# Tuning a helical minibinder against a gammaproteobacterial thioesterase

The target is a thioesterase from Gammaproteobacteria: MVVHQGVAHPNMCDIMGHMTTRYYVAMFDDASYHFLFKAFGWAGDHAQTEGVGWADVKHVIDYADEVGAGDLLEISAQLEKIGGKSLTVSYSMFNISRNNLAATLQSTSVYFDLTARKAIPITDAMRDQASTYLAPASP

The starting binder has 80 residues: GRPLTPAEQEEARFKRMSKGFKQDMVEYYDREIAEAARSGEGSEETIRLLEERRAEGKPNMDRQFAEMLERMRAEAAAAQ

A model of the two together, with the target as the first chain:
């Protein structure tokens, strides 16, 4: 599922013309907001109106190749797991310009009550809403 | 069968993920080809280019996933 499209602008790159790791992370973070909106209807305003959000617990990024200035990027997401209170999502950053993989992210986050400051259960309604995005378990 | 080790579980997850992301790349080109086909006359060369890139993207990503898998194995071995 496509969740972000971006460009490696020259100001995101070091003196060798390569996008620095902070912008890989920034684009993955942008992609995660789009994923949560598509899967759950959650947006940043829900933090203010509903007092709920998502807290990142773990990110594992694998860098597969460099990204150059002007490269076009597409990030797609796979929902790997819906736990009791947690969510595991994998993202790919595809480099359209170079026709290769730039990086992957595995993200673990928890559903969170922002007032009580604690992890809370993902509801059955949320599970049903996101179920079409869950990757099938392969034997 | 015995339970998978943590390393074996991570490799199985990686292989499922890589298959899915290759399919996402294929779907990117399929969308672009469909859009080019709807644009009408003069799109045949664009479609040919997109088909070539789709075909080339598969082995590109296969090589990259194989390299990532080798790094995972090396890291797991070093942690022993």
């Amino acid at each position: 599922m496509v969740v972000h499209q971006g460009v490696a602008h020259p100001n995101m790159c070091d003196i060798m013309g390569h996008m620095t790791t902070r912008y890989y992370v920034a684009m993955f973070d942008d992609a995660s907001y789009h994923f949560l909106f598509k899967a759950f209807g959650w947006a940043g305003d829900h933090a203010q109106t509903e007092g709920v959000g998502w807290a990142d617990v773990k990110h594992v990024i694998d860098y597969a190749d460099e990204v150059g200035a002007g490269d076009l990027l597409e990030i797609s997401a796979q929902l790997e797991k819906i736990g009791g209170k947690s969510l595991t999502v994998s993202y790919s950053m595809f480099n359209i310009s170079r026709n290769n993989l730039a990086a992957t992210l595995q993200s673990t986050s928890v559903y969170f009550d922002l007032t009580a400051r604690k992890a809370i259960p993902i509801t059955d309604a949320m599970r049903d809403q996101a179920s079409t995005y869950l990757a099938p378990a392969s034997p | 069968g015995r339970p998978l080790t943590p390393a074996e579980q991570e490799e199985a997850r990686f292989k499922r993920m890589s298959k899915g992301f290759k399919q996402d790349m294929v779907e990117y080109y399929d969308r672009e080809i469909a859009e080019a086909a709807r644009s009408g006359e003069g799109s045949e060369e664009t479609i040919r280019l997109l088909e070539e890139r789709r075909a080339e993207g598969k082995p590109n990503m296969d090589r990259q996933f194989a390299e990532m898998l080798e790094r995972m194995r090396a890291e797991a071995a070093a942690a022993q």

The site is mostly β-strand. Binder helix 1 lies across target Gln78, Ser90, Ser92 and Phe94, with salt bridges to Glu80 and Glu74. Helix 2 covers the target's Ile96 to Leu101 stretch and reaches Asp62. All structures and binding outcomes here are computed, not measured. Each trial modifies the best design so far, called the template.

## Trial 1: F21L, D24S, M68R

Together, F21L, D24S and M68R underperform badly in silico. Binder Leu21 covers less strand surface than the phenylalanine, and Arg13 loses its salt bridge to target Glu80. Ser24 keeps the hydrogen bond to target Ser76, while Arg68 gains a salt bridge to target Asp62. No single substitution can be blamed from this trial alone.

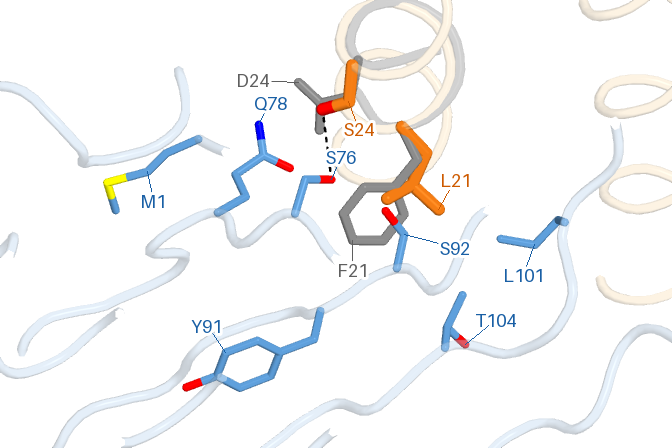
F21L and D24S, with old side chains gray, new ones orange and target residues, including Ser76, Ser92 and Leu101, blue. Throughout, dashed lines are the polar contacts of just the one model drawn; the text follows the consensus of the predictions, so the two can differ.

## Trial 2: F21L

F21L alone comes out far behind in the prediction. On helix 1, Phe21 spreads over target Gln78, Ser90, Tyr91, Ser92 and Thr104, whereas leucine reaches only Ser92 and Leu101. Binder Arg13 again loses its salt bridge. A broad, flat ring probably suits this patch of mostly small side chains and steadies the helix.

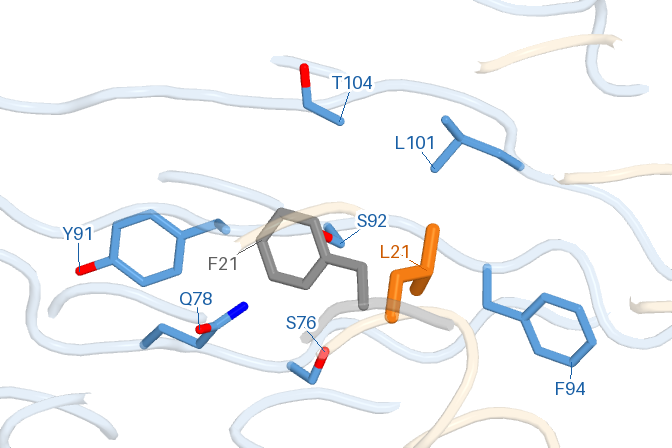
F21L near target Gln78, Ser92 and Leu101.

## Trial 3: R53S

R53S is expected to be a much weaker binder. In the template, Arg53 on helix 2 hydrogen-bonds to the backbone of target Ile96 and Ser97 and rests against Asn99. The serine variant cannot be placed reliably on the target, so losing hold of this loop is only a possible explanation.

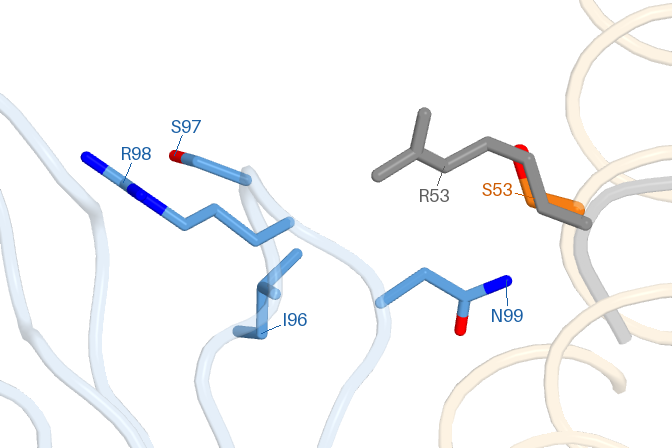
R53S beside target Ile96 through Asn99.

## Trial 4: Y29I

The predicted effect of Y29I is strongly negative. Tyr29 on helix 1 lies against target Phe94 and Asn99 and hydrogen-bonds to the latter, while isoleucine makes no lasting contact. The shorter, branched side chain seems to lack both the reach and the polar tip this spot calls for.

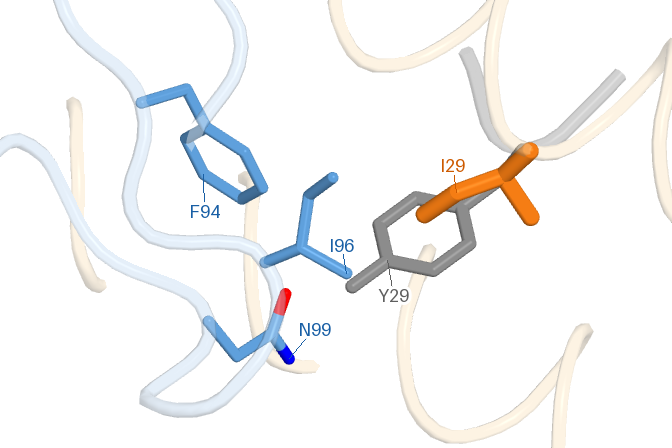
Y29I with target Phe94, Ile96 and Asn99.

## Trial 5: D24I

D24I leaves the prediction about level. This helix 1 position gives up its hydrogen bond to target Ser76 but now rests on both Ser76 and Gln78. Binder Met17 gains packing while Arg31 loses its salt bridge to target Glu74, so gains and losses may cancel.

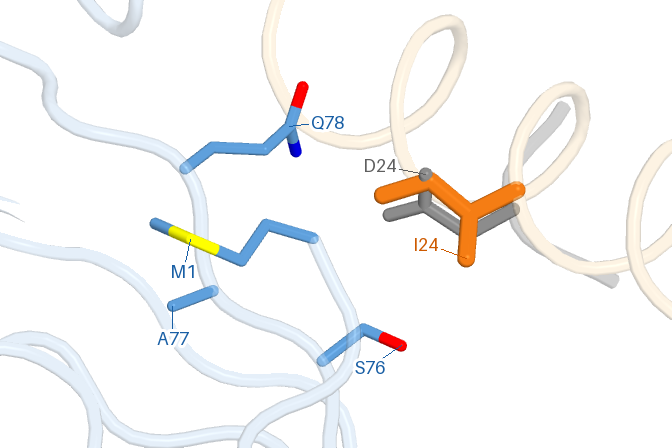
D24I near target Ser76 and Gln78.

## Trial 6: E56F

E56F makes no appreciable difference in silico. Glutamate and phenylalanine alike only graze target Asn99 from helix 2, so the ring apparently finds little surface to cover.

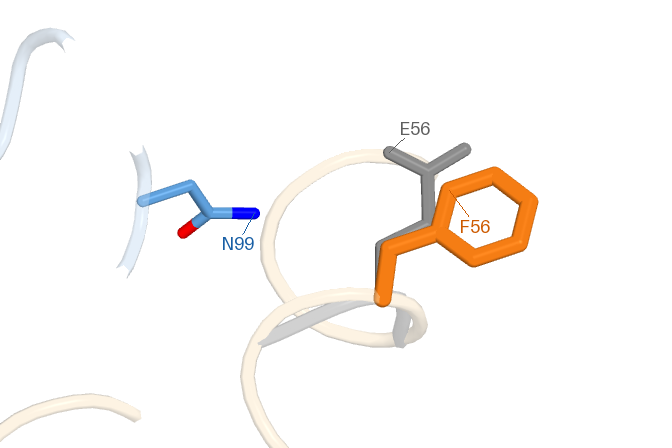
E56F with target Asn99.

## Trial 7: R13Y, F21S, G57H

Combining R13Y, F21S and G57H gives a far poorer predicted binder. No dependable complex emerges, so the new contacts are unknown. The binder loses the charge that pairs with target Glu80, loses its own Phe21 ring, and gains bulk near target Asn99. Trial 2 makes the ring a suspect, but any of these could contribute.

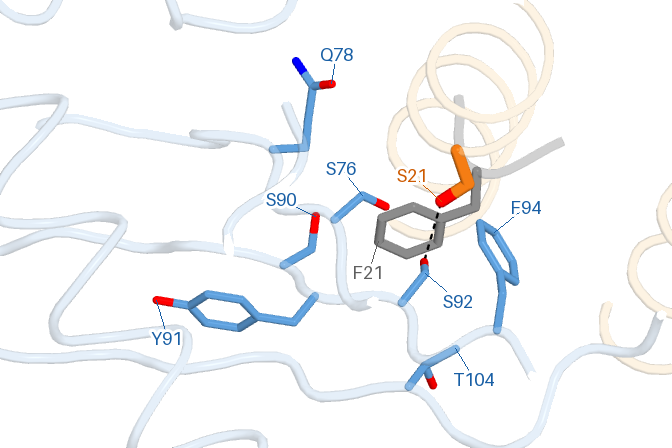
F21S near target Gln78, Ser90, Ser92 and Thr104.

## Trial 8: R16Q, Y29M, R71E

With R16Q, Y29M and R71E, the design falls far behind in the prediction. Binder Gln16 meets target Pro136, and Glu71 has no stable partner. Met29 still touches target Phe94 but loses the tyrosine's packing and hydrogen bond with Asn99. That echoes trial 4, although its share of the effect is not isolated.

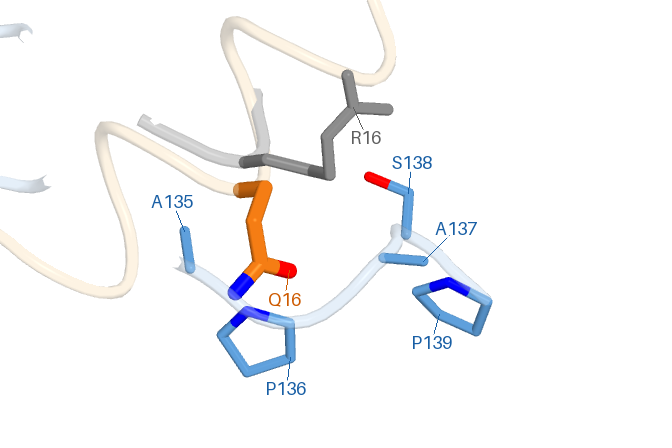
R16Q beside target Ala135 through Pro139.

## Trial 9: R53N

R53N performs about as well as the template in silico. Binder Asn53 keeps its backbone hydrogen bond to target Asn99 while the bonds to Ile96 and Ser97 disappear. Those bonds therefore look dispensable, and the contacts do not explain why serine fares so much worse.

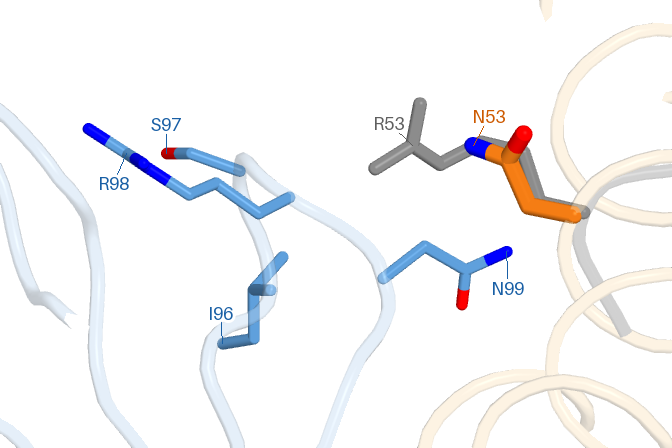
R53N beside target Ile96 through Asn99.

## Trial 10: M17L

The predicted effect of M17L is neutral. Leucine preserves the backbone hydrogen bond from helix 1 to target Gln78 and the contact with Ser90, and adds packing against Gln78 and Glu80. It seems an adequate replacement, but the template keeps methionine.

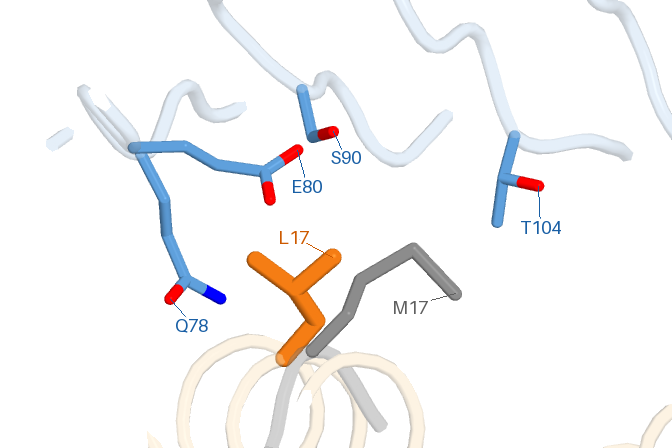
M17L near target Gln78, Glu80 and Ser90.

## Trial 11: D24S

D24S alone outperforms the template in silico and is carried forward. Aspartate hydrogen-bonds to target Ser76, whereas serine only brushes Ser76 and Glu74; meanwhile binder Met17 settles against target Gln78 and Glu80. Isoleucine also removes the charge and gains that packing, without benefit, so serine's small size or polarity may matter. In trial 1, F21L probably masks this gain.

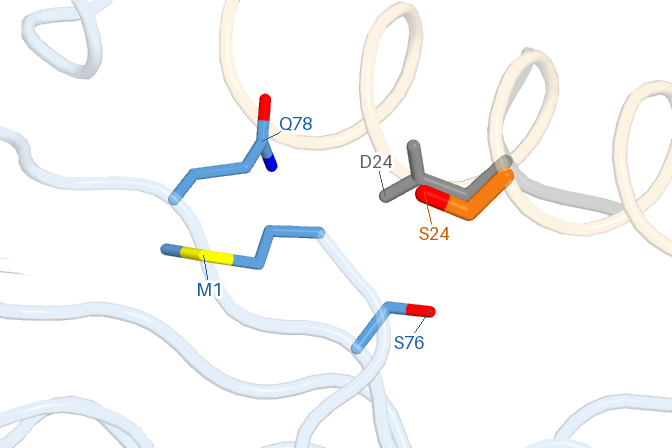
D24S near target Met1, Ser76 and Gln78.

## Trial 12: E51K

E51K comes out even with the new template in the prediction. Neither side chain engages the target from this part of helix 2, which probably explains why reversing the charge is tolerated.

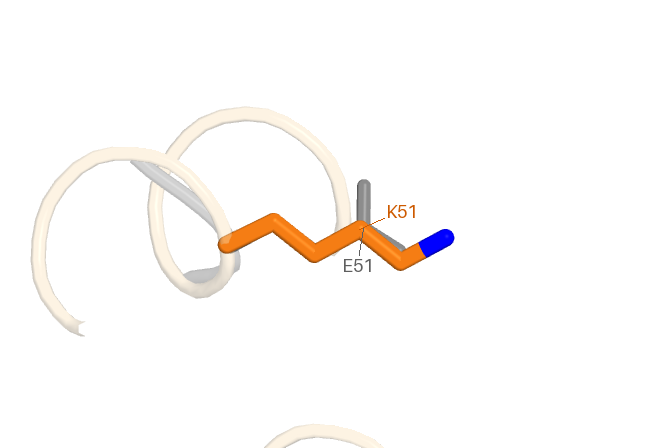
E51K, with no target residue close enough to draw.

## Trial 13: F21L, Y28I, E56R

The set F21L, Y28I and E56R underperforms by a wide margin in silico. Binder Leu21 retains only target Ser92, Ile28 adds contact with target Phe94, and Arg56 stays peripheral. Helix 1 also loses its salt bridge to target Glu80 and its backbone hydrogen bond to Gln78. The pattern resembles F21L alone, though the other substitutions may contribute.

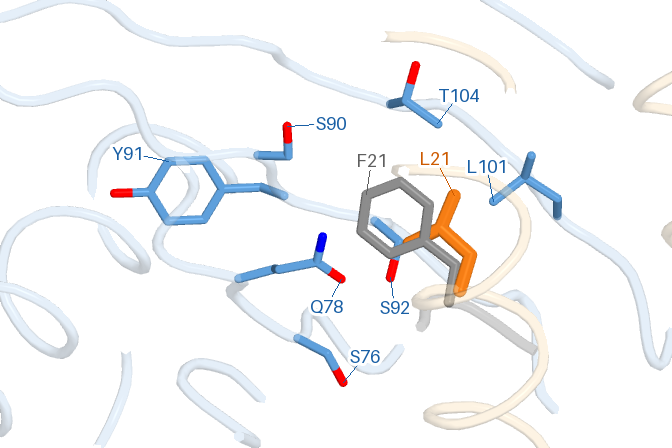
F21L near target Gln78, Ser90, Ser92 and Thr104.

## Trial 14: M25A, P59A, E70Q

M25A, P59A and E70Q together come out ahead in the prediction, and all join D24S in the template. Binder Ala25 still touches target Phe94, and binder Asn60 gains packing against target Asn100. Positions 59 and 70 make no persistent contact before or after. Replacing proline may regularize helix 2, and a smaller residue 25 may ease the fit of helix 1, but the credit cannot be divided.

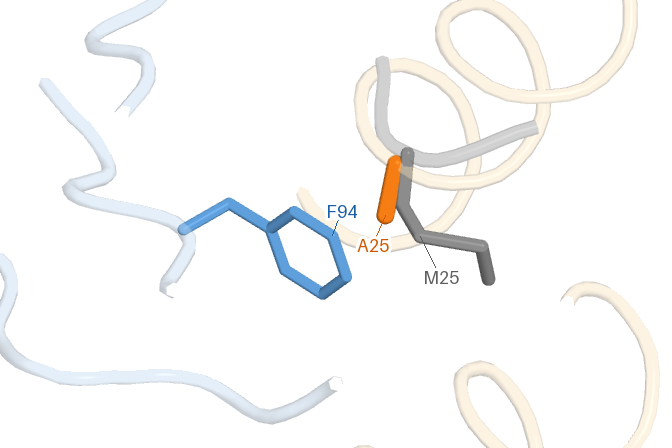
M25A with target Phe94.

## Trial 15: G57A

G57A leaves predicted binding essentially unchanged. Glycine only skims target Asn99, while alanine reaches from helix 2 to target Phe94. There appears to be room for a methyl group, but little reward for it.

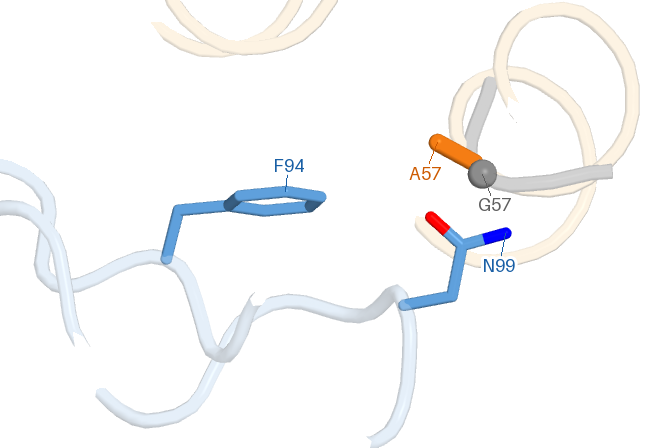
G57A near target Phe94 and Asn99.

## Trial 16: M17I, R31E, E56R

The variant with M17I, R31E and E56R is expected to be a far weaker binder. Its placement is too uncertain to read contacts from. Binder Glu31 could repel target Glu74, the arginine's former partner, and β-branched Ile17 could fit poorly where methionine meets target Gln78, Glu80 and Ser90. Neither idea is tested separately.

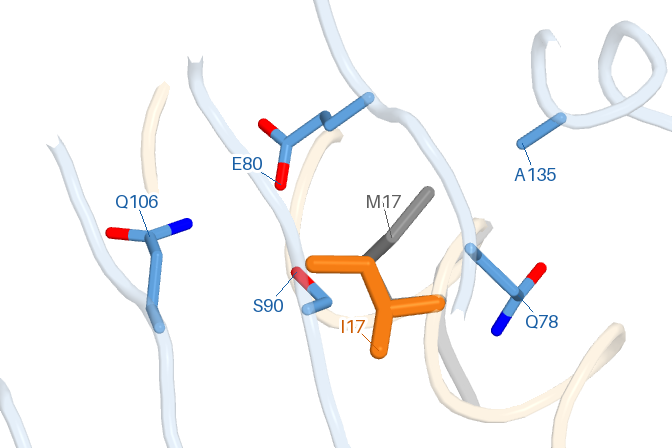
M17I near target Gln78, Glu80 and Ser90.

## Trial 17: S43G

S43G roughly matches the template in silico and is not kept. Neither residue at this helix 2 position holds a contact with the target, consistent with the lack of effect.

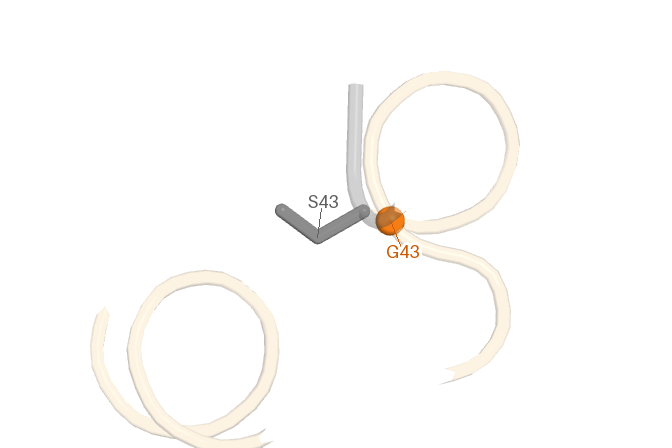
S43G, with no target residue within drawing range.

## The final design

The best design, from trial 14, carries D24S, M25A, P59A and E70Q and is a far better predicted binder than the start, with a confidently modelled interface.

Its sequence is: GRPLTPAEQEEARFKRMSKGFKQSAVEYYDREIAEAARSGEGSEETIRLLEERRAEGKANMDRQFAEMLQRMRAEAAAAQ

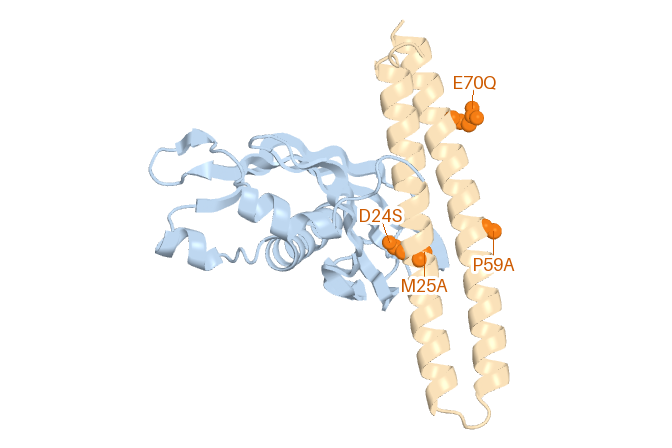
The final complex, with the target pale blue, the binder pale orange and side chains that differ from the start as orange spheres.

## What this target wants from a binder

The predictions favor aromatic anchors on helix 1: Phe21 over the target strands around Ser90, Ser92 and Thr104, and Tyr29 reaching target Phe94 and Asn99. Binder Arg13 and Arg31 flank them, pairing with target Glu80 and Glu74, though neither is varied alone. Binder position 17 accepts methionine or leucine.

On helix 2, Met61 and Phe65 provide hydrophobic cover for target Leu101, while binder Asn60 and Gln64 hydrogen-bond to the target backbone; these roles are modelled but untested by substitution. Binder position 53 accepts arginine or asparagine.

The predictions also favor a small serine at binder position 24 and, as a group, Ala25, Ala59 and Gln70. They disfavor replacing either aromatic anchor with an aliphatic side chain, or putting serine at 53. Single substitutions at the binder's peripheral positions 43, 51 and 56 bring no predicted gain.